Q: The target is a type II toxin-antitoxin system PemK/MazF family toxin from Thomasclavelia ramosa.

Its sequence is: MNIKRGEVYYINIENKTNHIQNGHRPYLIVSNNKCNEYSPTLLAVALTTKLKRLEMPTHVEINDLKVKSMALCEQIFTVSRDDICDENYMGTISNKTLHKINIALIESLGIID

The starting antibody Fv, numbered sequentially along its heavy (H:) and light (L:) chains, is: VH: QVQLVQSGAEVKKPGESVKVSCKASGYTFNPLFLHWVRQAPGQGLEWMGWIFVPEDITQYNEKFKGRVTITADKSTSTAYMELSSLRSEDTAVYYCAREVYTSLYWGQGTTVTVSS VL: DIQMTQSPSSLSASVGDRVTITCKASQNIGEDFAWYQQKPGKAPKLLISSTSSSVSGVPSRFSGSGSGTDFTLTISSLQPEDFATYFCQQDYSLPATFGQGTKVEIK

Predicted complex (target, then binder):
Amino acid sequence: MNIKRGEVYYINIENKTNHIQNGHRPYLIVSNNKCNEYSPTLLAVALTTKLKRLEMPTHVEINDLKVKSMALCEQIFTVSRDDICDENYMGTISNKTLHKINIALIESLGIID
Amino acid sequence: QVQLVQSGAEVKKPGESVKVSCKASGYTFNPLFLHWVRQAPGQGLEWMGWIFVPEDITQYNEKFKGRVTITADKSTSTAYMELSSLRSEDTAVYYCAREVYTSLYWGQGTTVTVSS
Amino acid sequence: DIQMTQSPSSLSASVGDRVTITCKASQNIGEDFAWYQQKPGKAPKLLISSTSSSVSGVPSRFSGSGSGTDFTLTISSLQPEDFATYFCQQDYSLPATFGQGTKVEIK
């Protein structure tokens, strides 16, 4: 399976806290493509269809999916390759949107350079 | 592999409604995106709309605005398409189609005939 | 809406012929494009995804090419089971739209 950065999958991630997105939700793959090709684990950010607090620098509106969404770049998850399949695919975001995601990830991770 | 099984053929009169079902079979899958596409005799494919089943979000082709309703029952993995105010030009084969990655996988089709 | 225009609308060919079908989009759609085969009384079957990506179970004689607005399906050596109608589809924006179809007939 050839998973790429910028692809969105509907994945179930179990979490015991109610502060973090939980359950069966869309996730945007943000790990680099070398990782995506070989690693049993990938990095993803949660998406939501509830477009609240768009002014937050870690939130990115996504208009280039079939379902209008917002990425929550402060909610970064490790996902298993085994949870990703063609049946769970929701779409791929544009390079323009992915650039905005990169900026939000830098903000979320506190990277100052 | 998930199969889509549609309800049987229907004969209708102008002004009536038709409701076609599309059931996804298989233990492990509910469809994420399900499309409805029709094909009039000797004609091409015409997209009617889609549903994103997990959140019950729909979009419709503006051509059918006000006449088409797409719904889903998550518990039975069954989608429905209802077309109201039928006209003779609505005579067609109606397909449901499930998205898998960038591909569509089609049900067997449901023939709807609208005649006076 | 994005219009998808196929050429030709029909063609006659013999077994072993090389067949080329084209599809033109009314605007740039990148590579969000697929080809389908439909036999009479049957649902469409996917042949080529993402413009040129091979599909499991589809013979290698089917190939796709193009980008942007101009797309091509090629059947390198037509077989008896390939006599069917072929449709292109864009998945770039809603509504998803299809070409009018190209009927490939035996001659």
């Amino acid at each position: 399976m050839n998973i790429k950065r910028g692809e969105v999958y509907y994945i179930n991630i179990e979490n015991k806290t109610n502060h973090i997105q939980n359950g069966h939700r869309p996730y945007l793959i943000v790990s680099n493509n070398k990782c995506n090709e070989y690693s049993p684990t990938l990095l993803a950010v949660a998406l939501t269809t509830k477009l609240k607090r768009l002014e937050m620098p870690t939130h990115v509106e996504i208009n280039d999916l079939k379902v209008k969404s917002m990425a929550l770049c402060e909610q970064i998850f490790t996902v298993s390759r085994d949870d990703i399949c063609d049946e769970n695919y929701m779409g791929t975001i544009s390079n323009k949107t992915l650039h905005k995601i990169n900026i939000a990830l830098i903000e979320s991770l506190g990277i100052i350079d | 592999q998930v199969q889509l099984v549609q309800s049987g053929a229907e004969v209708k009169k102008p002004g009536e409604s038709v409701k076609v079902s599309c059931k996804a079979s298989g233990y492990t899958f509910n469809p994420l995106f399900l499309h409805w596409v029709r094909q009039a005799p000797g004609q091409g494919l015409e997209w009617m709309g889609w549903i994103f089943v997990p959140e019950d979000i729909t979009q419709y082709n503006e051509k059918f605005k006000g006449r088409v309703t797409i719904t889903a029952d998550k518990s039975t993995s069954t989608a429905y398409m209802e077309l109201s105010s039928l006209r003779s030009e609505d005579t067609a084969v109606y397909y449901c189609a499930r998205e898998v990655y960038t591909s569509l996988y089609w049900g067997q089709g449901t023939t709807v005939t609208v005649s006076s | 809406d994005i219009q998808m225009t196929q050429s030709p609308s029909s063609l006659s060919a013999s077994v072993g012929d090389r067949v080329t079908i084209t599809c033109k989009a009314s605007q740039n759609i990148g590579e969000d494009f697929a080809w389908y085969q439909q036999k009479p009384g049957k649902a469409p079957k996917l042949l080529i995804s993402s413009t040129s990506s091979s599909v499991s179970g589809v013979p290698s004689r089917f190939s796709g090419s193009g980008s942007g607005t101009d797309f091509t399906l090629t059947i390198s050596s037509l077989q008896p089971e390939d006599f069917a109608t072929y449709f292109c589809q864009q998945d770039y924006s809603l509504p998803a739209t299809f070409g009018q179809g190209t009927k490939v007939e035996i001659k």

All structures and binding effects discussed here come from computation, not from measurement.

What does H:p.Phe52Trp do in CDR-H2?

A: It is predicted to weaken binding, so the starting design remains the current lead. Both side chains rest against target Tyr10, Val67 and Met90. The contacts alone do not explain the loss, though this hydrophobic patch may suit the smaller ring better.

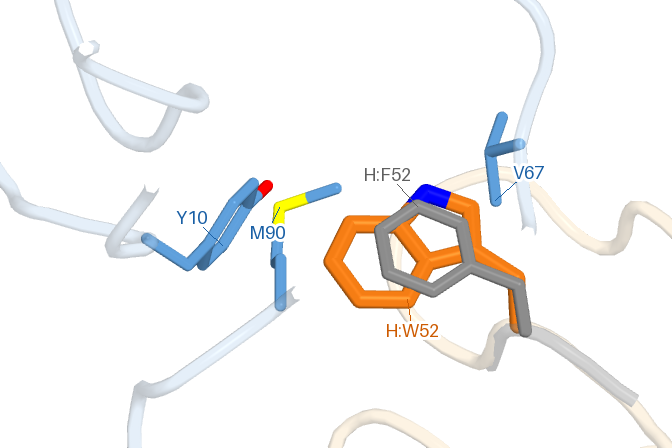
H:p.Phe52Trp beside target Tyr10, Val67 and Met90, with the old side chain gray, the new one orange and the target's residues blue. The close-ups each come from a single predicted structure, whose polar contacts are dashed; only those that persist from model to model count as bonds in the text.

Q: What about H:p.Tyr101Arg in CDR-H3?

A: Computed binding goes up, and this variant becomes the current lead. The tyrosine hydrogen-bonds to target Glu7 and lies against Asp86 and Tyr89. Arginine forms salt bridges with Glu7 and Asp86 and a hydrogen bond to target Tyr9, while keeping the Tyr89 contact and a backbone hydrogen bond to Asp86. Its positive charge probably complements this acidic spot better than a neutral hydroxyl does.

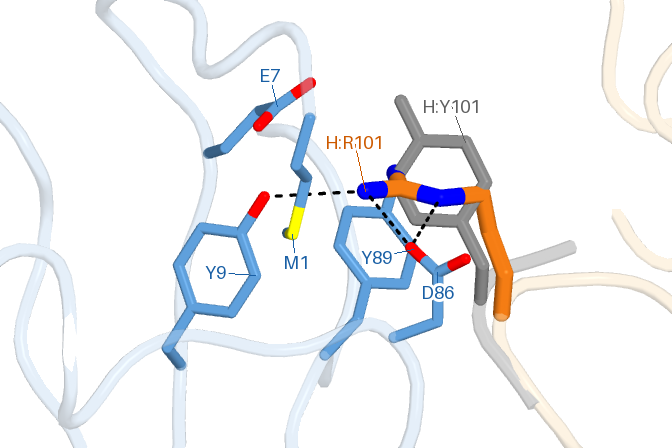
H:p.Tyr101Arg with target Glu7, Tyr9, Asp86 and Tyr89.

Q: With H:Arg101 in place, how does H:p.Phe52Trp fare?

A: The modelled interface deteriorates again, and H:Phe52 stays. Tryptophan still meets the same target residues, Tyr10, Val67 and Met90, so its extra bulk brings no new partner.

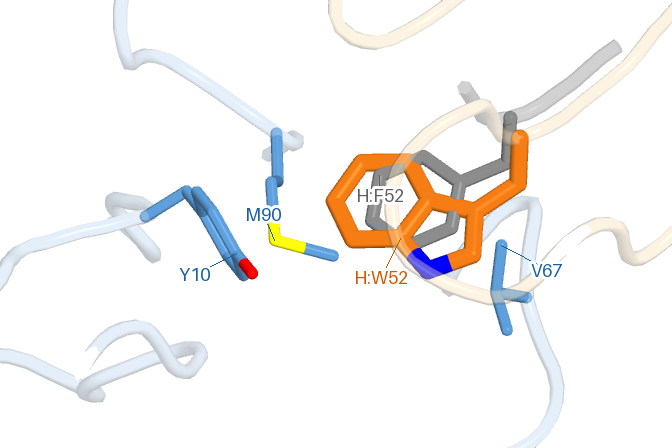
H:p.Phe52Trp among target Tyr10, Val67 and Met90.

Q: What follows from H:p.Leu32Phe in CDR-H1?

A: Computed binding goes down sharply, and the change is dropped. In the current lead, leucine nestles against target Tyr10, Asn88 and Met90. Phenylalanine keeps the first two but trades Met90 for Glu87, and H:Glu55 no longer packs against target Thr49. The rigid ring may fit poorly enough to shift the neighboring loop.

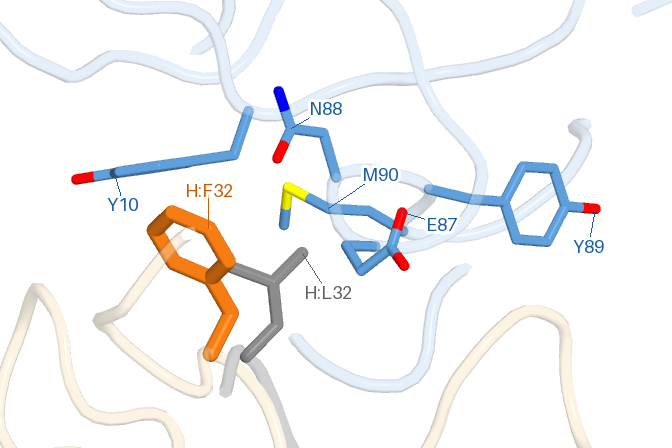
H:p.Leu32Phe near target Tyr10, Glu87, Asn88 and Met90.

Q: And H:p.Phe33Asp, one residue along?

A: This is predicted to diminish binding greatly, so the current lead stands. The phenylalanine covers target Lys66, Val67 and Met90, whereas aspartate only grazes Lys66. The packing of H:Glu55 against target Thr49 also disappears. An acid near a lysine might look attractive, but no salt bridge forms, and a short, charged group is probably a poor substitute for a broad nonpolar surface.

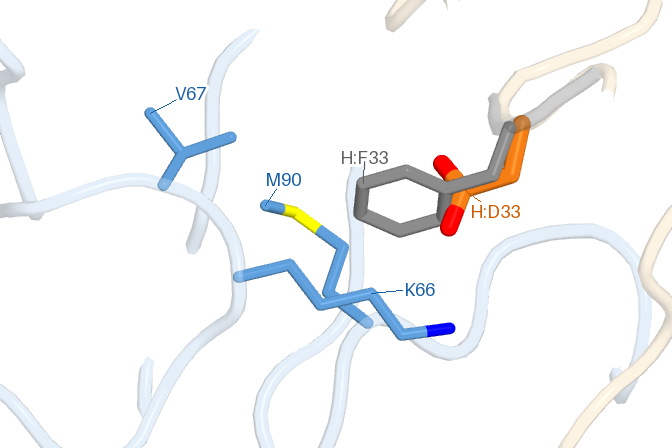
H:p.Phe33Asp with target Lys66, Val67 and Met90.

Q: How does H:p.Glu99Tyr turn out in CDR-H3?

A: The prediction is for weaker binding, and H:Glu99 is kept. Glutamate forms a salt bridge with target Lys66, while tyrosine merely brushes Lys66 and Glu87. Losing the charge pair with little packing in return is the likely cost.

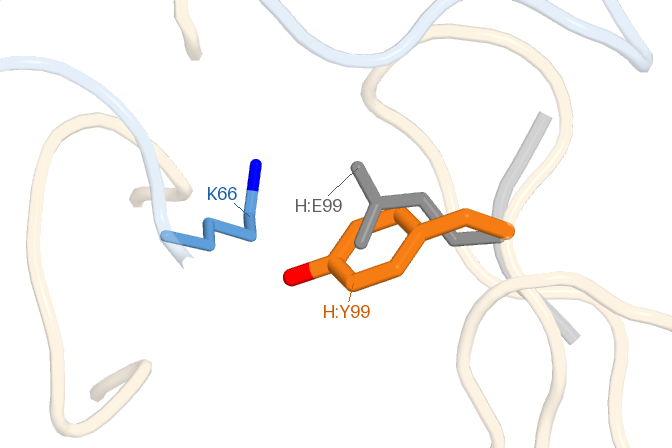
H:p.Glu99Tyr next to target Lys66.

Q: What is the effect of H:p.Phe33Ile?

A: Computed binding goes down, leaving the current lead as it is. Isoleucine has no lasting contact with the target, where phenylalanine reaches Lys66, Val67 and Met90. Together with the aspartate result, this suggests that the position needs the ring's reach and flat shape as well as its hydrophobicity.

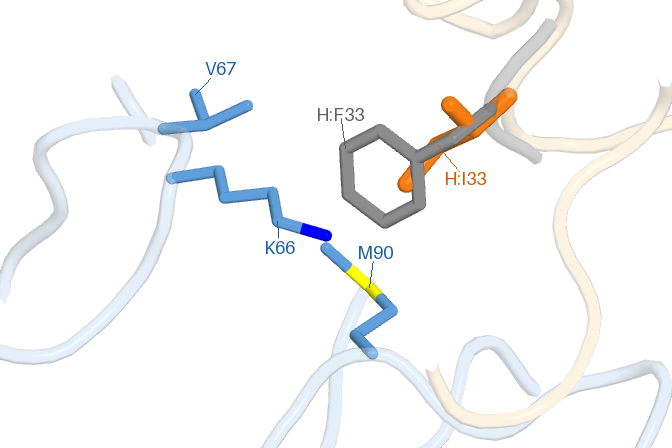
H:p.Phe33Ile alongside target Lys66, Val67 and Met90.

Q: What happens with H:p.Leu32Pro/H:p.Thr102Tyr, in CDR-H1 and CDR-H3?

A: The modelled interface deteriorates badly, and neither change is carried forward. Proline retains target Asn88 and Met90 but loses Tyr10, and H:Glu55 stops packing against target Thr49. The new tyrosine leans on target Tyr89, which the threonine does not steadily touch in the current lead. Proline's short reach and constrained backbone could be responsible, but this variant cannot separate the two effects.

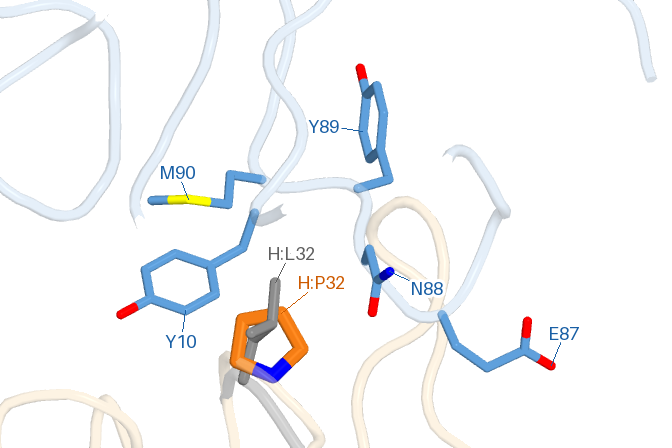
H:p.Leu32Pro with target Tyr10, Asn88 and Met90.

Q: Where does H:p.Ile57Phe in CDR-H2 leave things?

A: It is predicted to diminish binding, so H:Ile57 remains. Isoleucine sits at the rim, lightly touching target Thr49 and Val67, and phenylalanine holds no steady contact at all. The larger ring apparently finds nowhere to settle, though such faint contacts explain little.

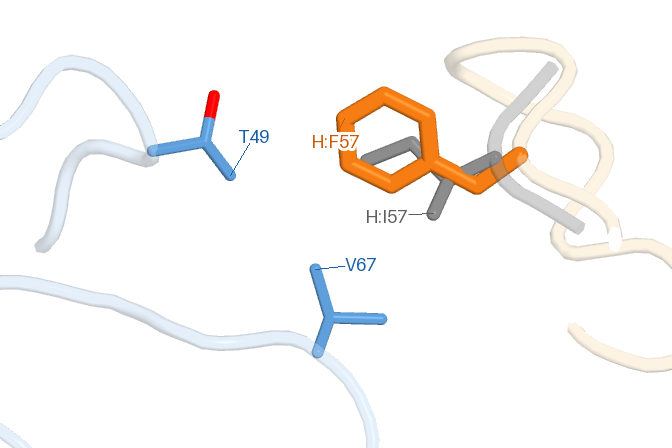
H:p.Ile57Phe near target Thr49 and Val67.

Q: What about L:p.Thr51Ala/L:p.Leu94Asp, in CDR-L2 and CDR-L3?

A: The pair is predicted to boost binding, and both changes enter the current lead. Neither threonine nor alanine at L:51 engages the target. L:Leu94 skims target Lys66, the aspartate makes no stable contact, and H:Phe33 loses its packing on target Met90. The contacts therefore do not account for the gain. Extra negative charge near Lys66 might help at a distance, but neither change can be credited alone.

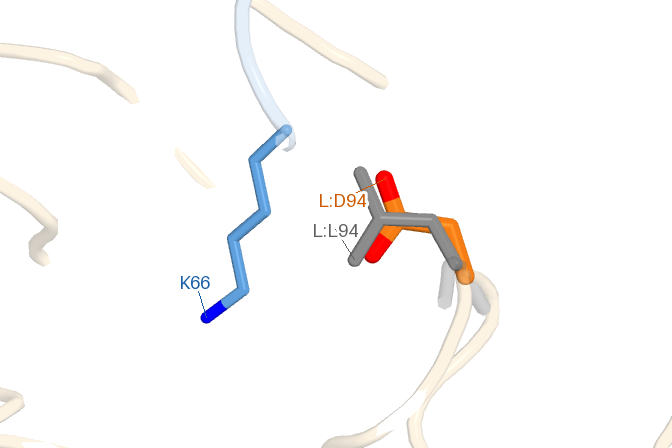
L:p.Leu94Asp near target Lys66.

Q: How does CDR-H2 respond to H:p.Pro54Leu/H:p.Glu55Asp?

A: Computed binding goes down steeply, and the variant is set aside. In the current lead, the proline rests on target Tyr10 and the glutamate both touches and hydrogen-bonds to target Thr49. The variant cannot be placed reliably on the target, so its contacts are unknown. Removing proline may loosen the loop, and aspartate may be too short for Thr49, but both ideas are conjecture.

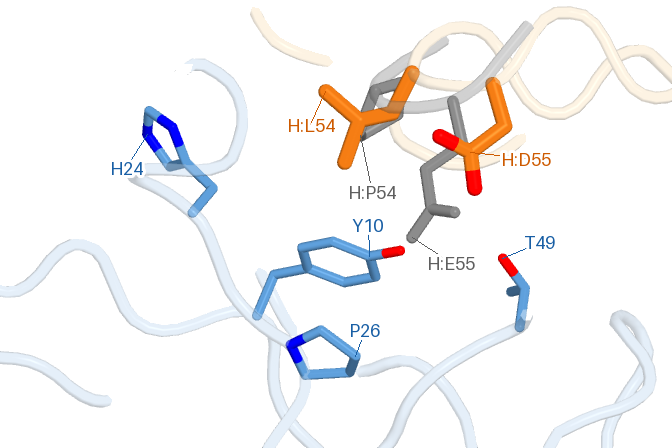
H:p.Pro54Leu/H:p.Glu55Asp with target Tyr10, His24, Pro26 and Thr49.

Q: What does H:p.Leu32Met give?

A: It is predicted to weaken binding, and leucine stays. Methionine keeps target Tyr10 and Asn88 but lets go of Met90. H:Glu55 gains a hydrogen bond to target Tyr10, evidently without making up the difference. Leucine's compact, branched shape may fill this space better than a flexible, unbranched chain.

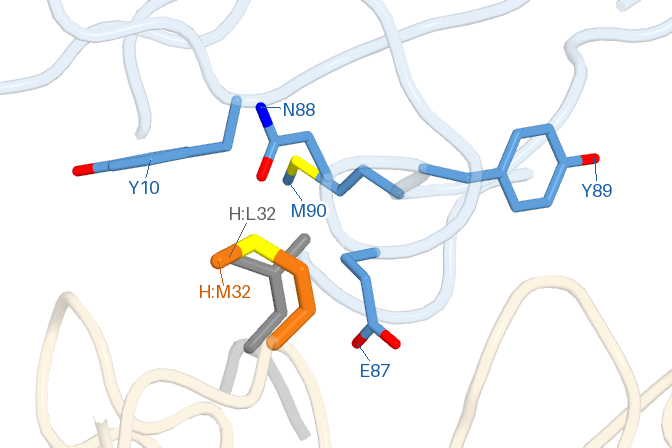
H:p.Leu32Met beside target Tyr10, Asn88 and Met90.

Q: And H:p.Phe33Leu/H:p.Pro54Ile?

A: Predicted binding is much weaker, so the current lead is retained. Beforehand, H:Phe33 lies against target Lys66 and Val67, and H:Pro54 against target Tyr10. Afterward, the arrangement of the complex is too uncertain to assign contacts. Other replacements of H:Phe33 also do poorly, and the earlier variant lacking H:Pro54 is similarly uncertain, so either change could contribute.

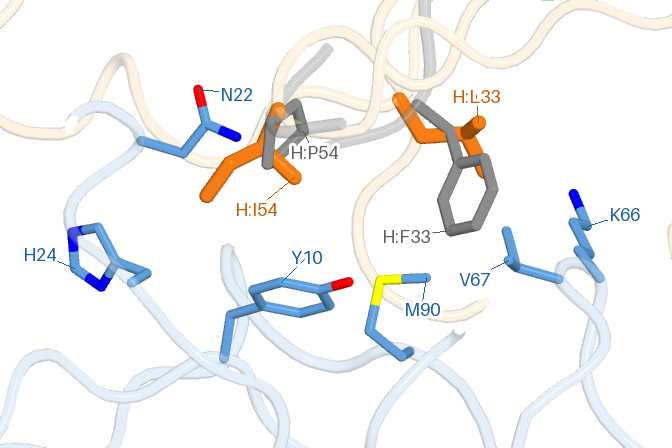
H:p.Phe33Leu/H:p.Pro54Ile with target Tyr10, Lys66, Val67 and Met90.

Q: What comes of H:p.Glu55Leu?

A: The modelled interface deteriorates markedly, and H:Glu55 is preserved. Leucine still touches target Thr49 but cannot hydrogen-bond to it as glutamate does. Nearby, H:Trp50 loses its contact with target Val67. A polar group with enough reach seems to help hold this loop in position.

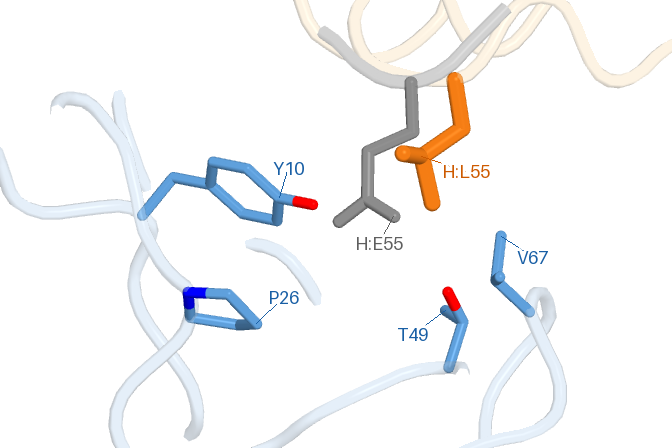
H:p.Glu55Leu near target Thr49 and Val67.

Q: What does the reversion H:p.Arg101Tyr do?

A: Computed binding goes down, so arginine stays. Tyrosine hydrogen-bonds to target Glu7 and to the Asp86 backbone, and still packs against Asp86 and Tyr89. However, the salt bridges to Glu7 and Asp86 and the hydrogen bond to Tyr9 are gone. This mirrors the forward change and supports a preference for positive charge here.

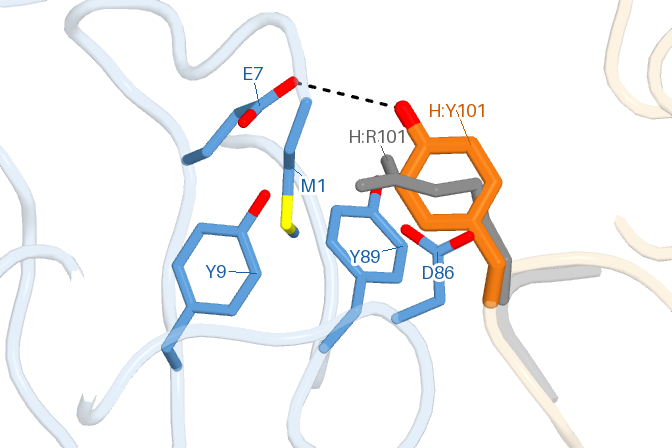
H:p.Arg101Tyr with target Glu7, Tyr9, Asp86 and Tyr89.

Q: How does H:p.Thr102His fare in CDR-H3?

A: It is predicted to strengthen binding, and the variant takes over as the current lead. Threonine has no persistent target contact at this stage, while histidine settles against target Tyr89. Packing between the rings plausibly supplies the gain. Tyrosine at H:102 also reaches Tyr89, so that earlier variant's loss may owe more to its accompanying proline, although this is not established.

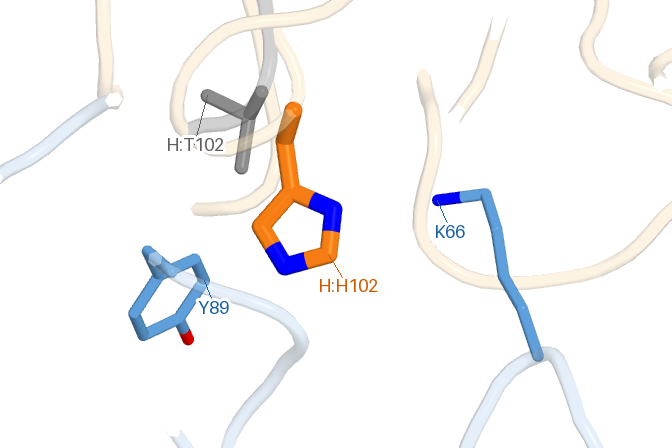
H:p.Thr102His with target Lys66 and Tyr89.

Q: What is the result of H:p.Leu32Ser?

A: Serine is predicted to diminish binding and is not adopted. It gives up leucine's packing against target Tyr10, Asn88 and Met90, and only just reaches Glu87. It is probably too small and polar to fill the site. The contacts do not explain why phenylalanine, which retains more of them, suffers the larger penalty.

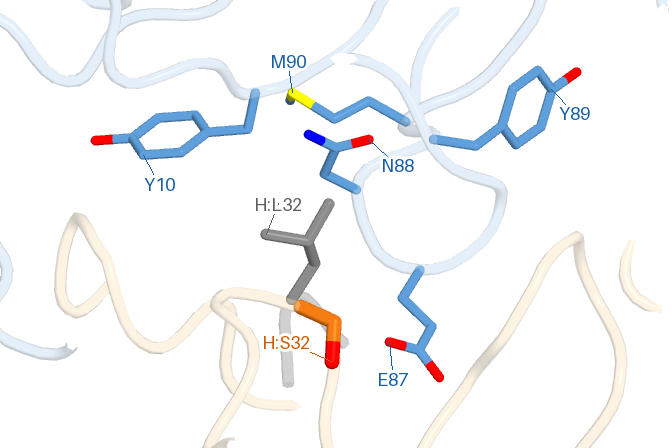
H:p.Leu32Ser near target Tyr10, Glu87, Asn88 and Met90.

Q: Which design comes out best overall?

A: It is the one carrying H:p.Tyr101Arg/H:p.Thr102His/L:p.Thr51Ala/L:p.Leu94Asp. Its predicted binding is far stronger than that of the starting design, and its interface is modelled with confidence.

Its sequence is: VH: QVQLVQSGAEVKKPGESVKVSCKASGYTFNPLFLHWVRQAPGQGLEWMGWIFVPEDITQYNEKFKGRVTITADKSTSTAYMELSSLRSEDTAVYYCAREVRHSLYWGQGTTVTVSS VL: DIQMTQSPSSLSASVGDRVTITCKASQNIGEDFAWYQQKPGKAPKLLISSASSSVSGVPSRFSGSGSGTDFTLTISSLQPEDFATYFCQQDYSDPATFGQGTKVEIK

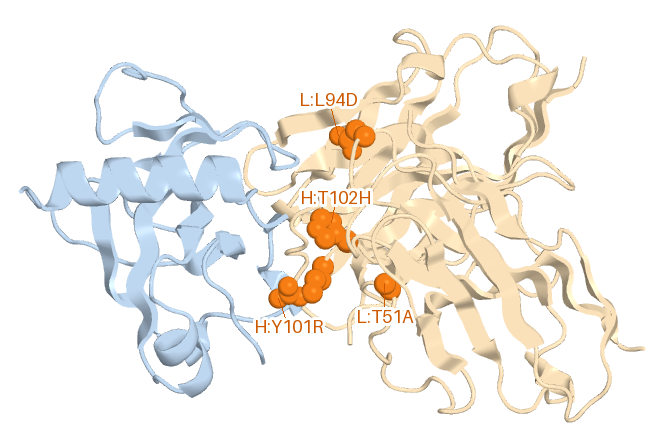
The whole final complex, with the target pale blue, the binder pale orange and the side chains that differ from the start as orange spheres.

Q: What does this target want from a binder?

A: The predictions favor a closely fitted hydrophobic core over target Tyr10, Val67 and Met90. That means leucine at H:32 and phenylalanine at H:33 and H:52, with H:Phe33 touching Met90 again in the final model. H:Trp50 adds packing on target Lys66 and Val67, H:Pro54 on Tyr10, H:Ile57 on Thr49, and H:Val100 on Asp86 and Glu87.

Around that core, they favor complementary polar groups: arginine at H:101 for target Glu7, Asp86 and Tyr9, the acids H:Glu99 and L:Asp91 for target Lys66, and glutamate at H:55 for target Thr49. Histidine at H:102 adds a ring against target Tyr89. L:Ala51 and L:Asp94 are favored as a pair, for reasons the contacts leave open.

The predictions argue against larger rings at H:52 or H:57, against giving up the ring at H:33, and against exchanging the charged residues at H:55, H:99 or H:101 for hydrophobic or aromatic ones. Every replacement tried for H:Leu32 lowers computed binding. Replacing H:Pro54 also looks risky, though that evidence comes only from paired changes.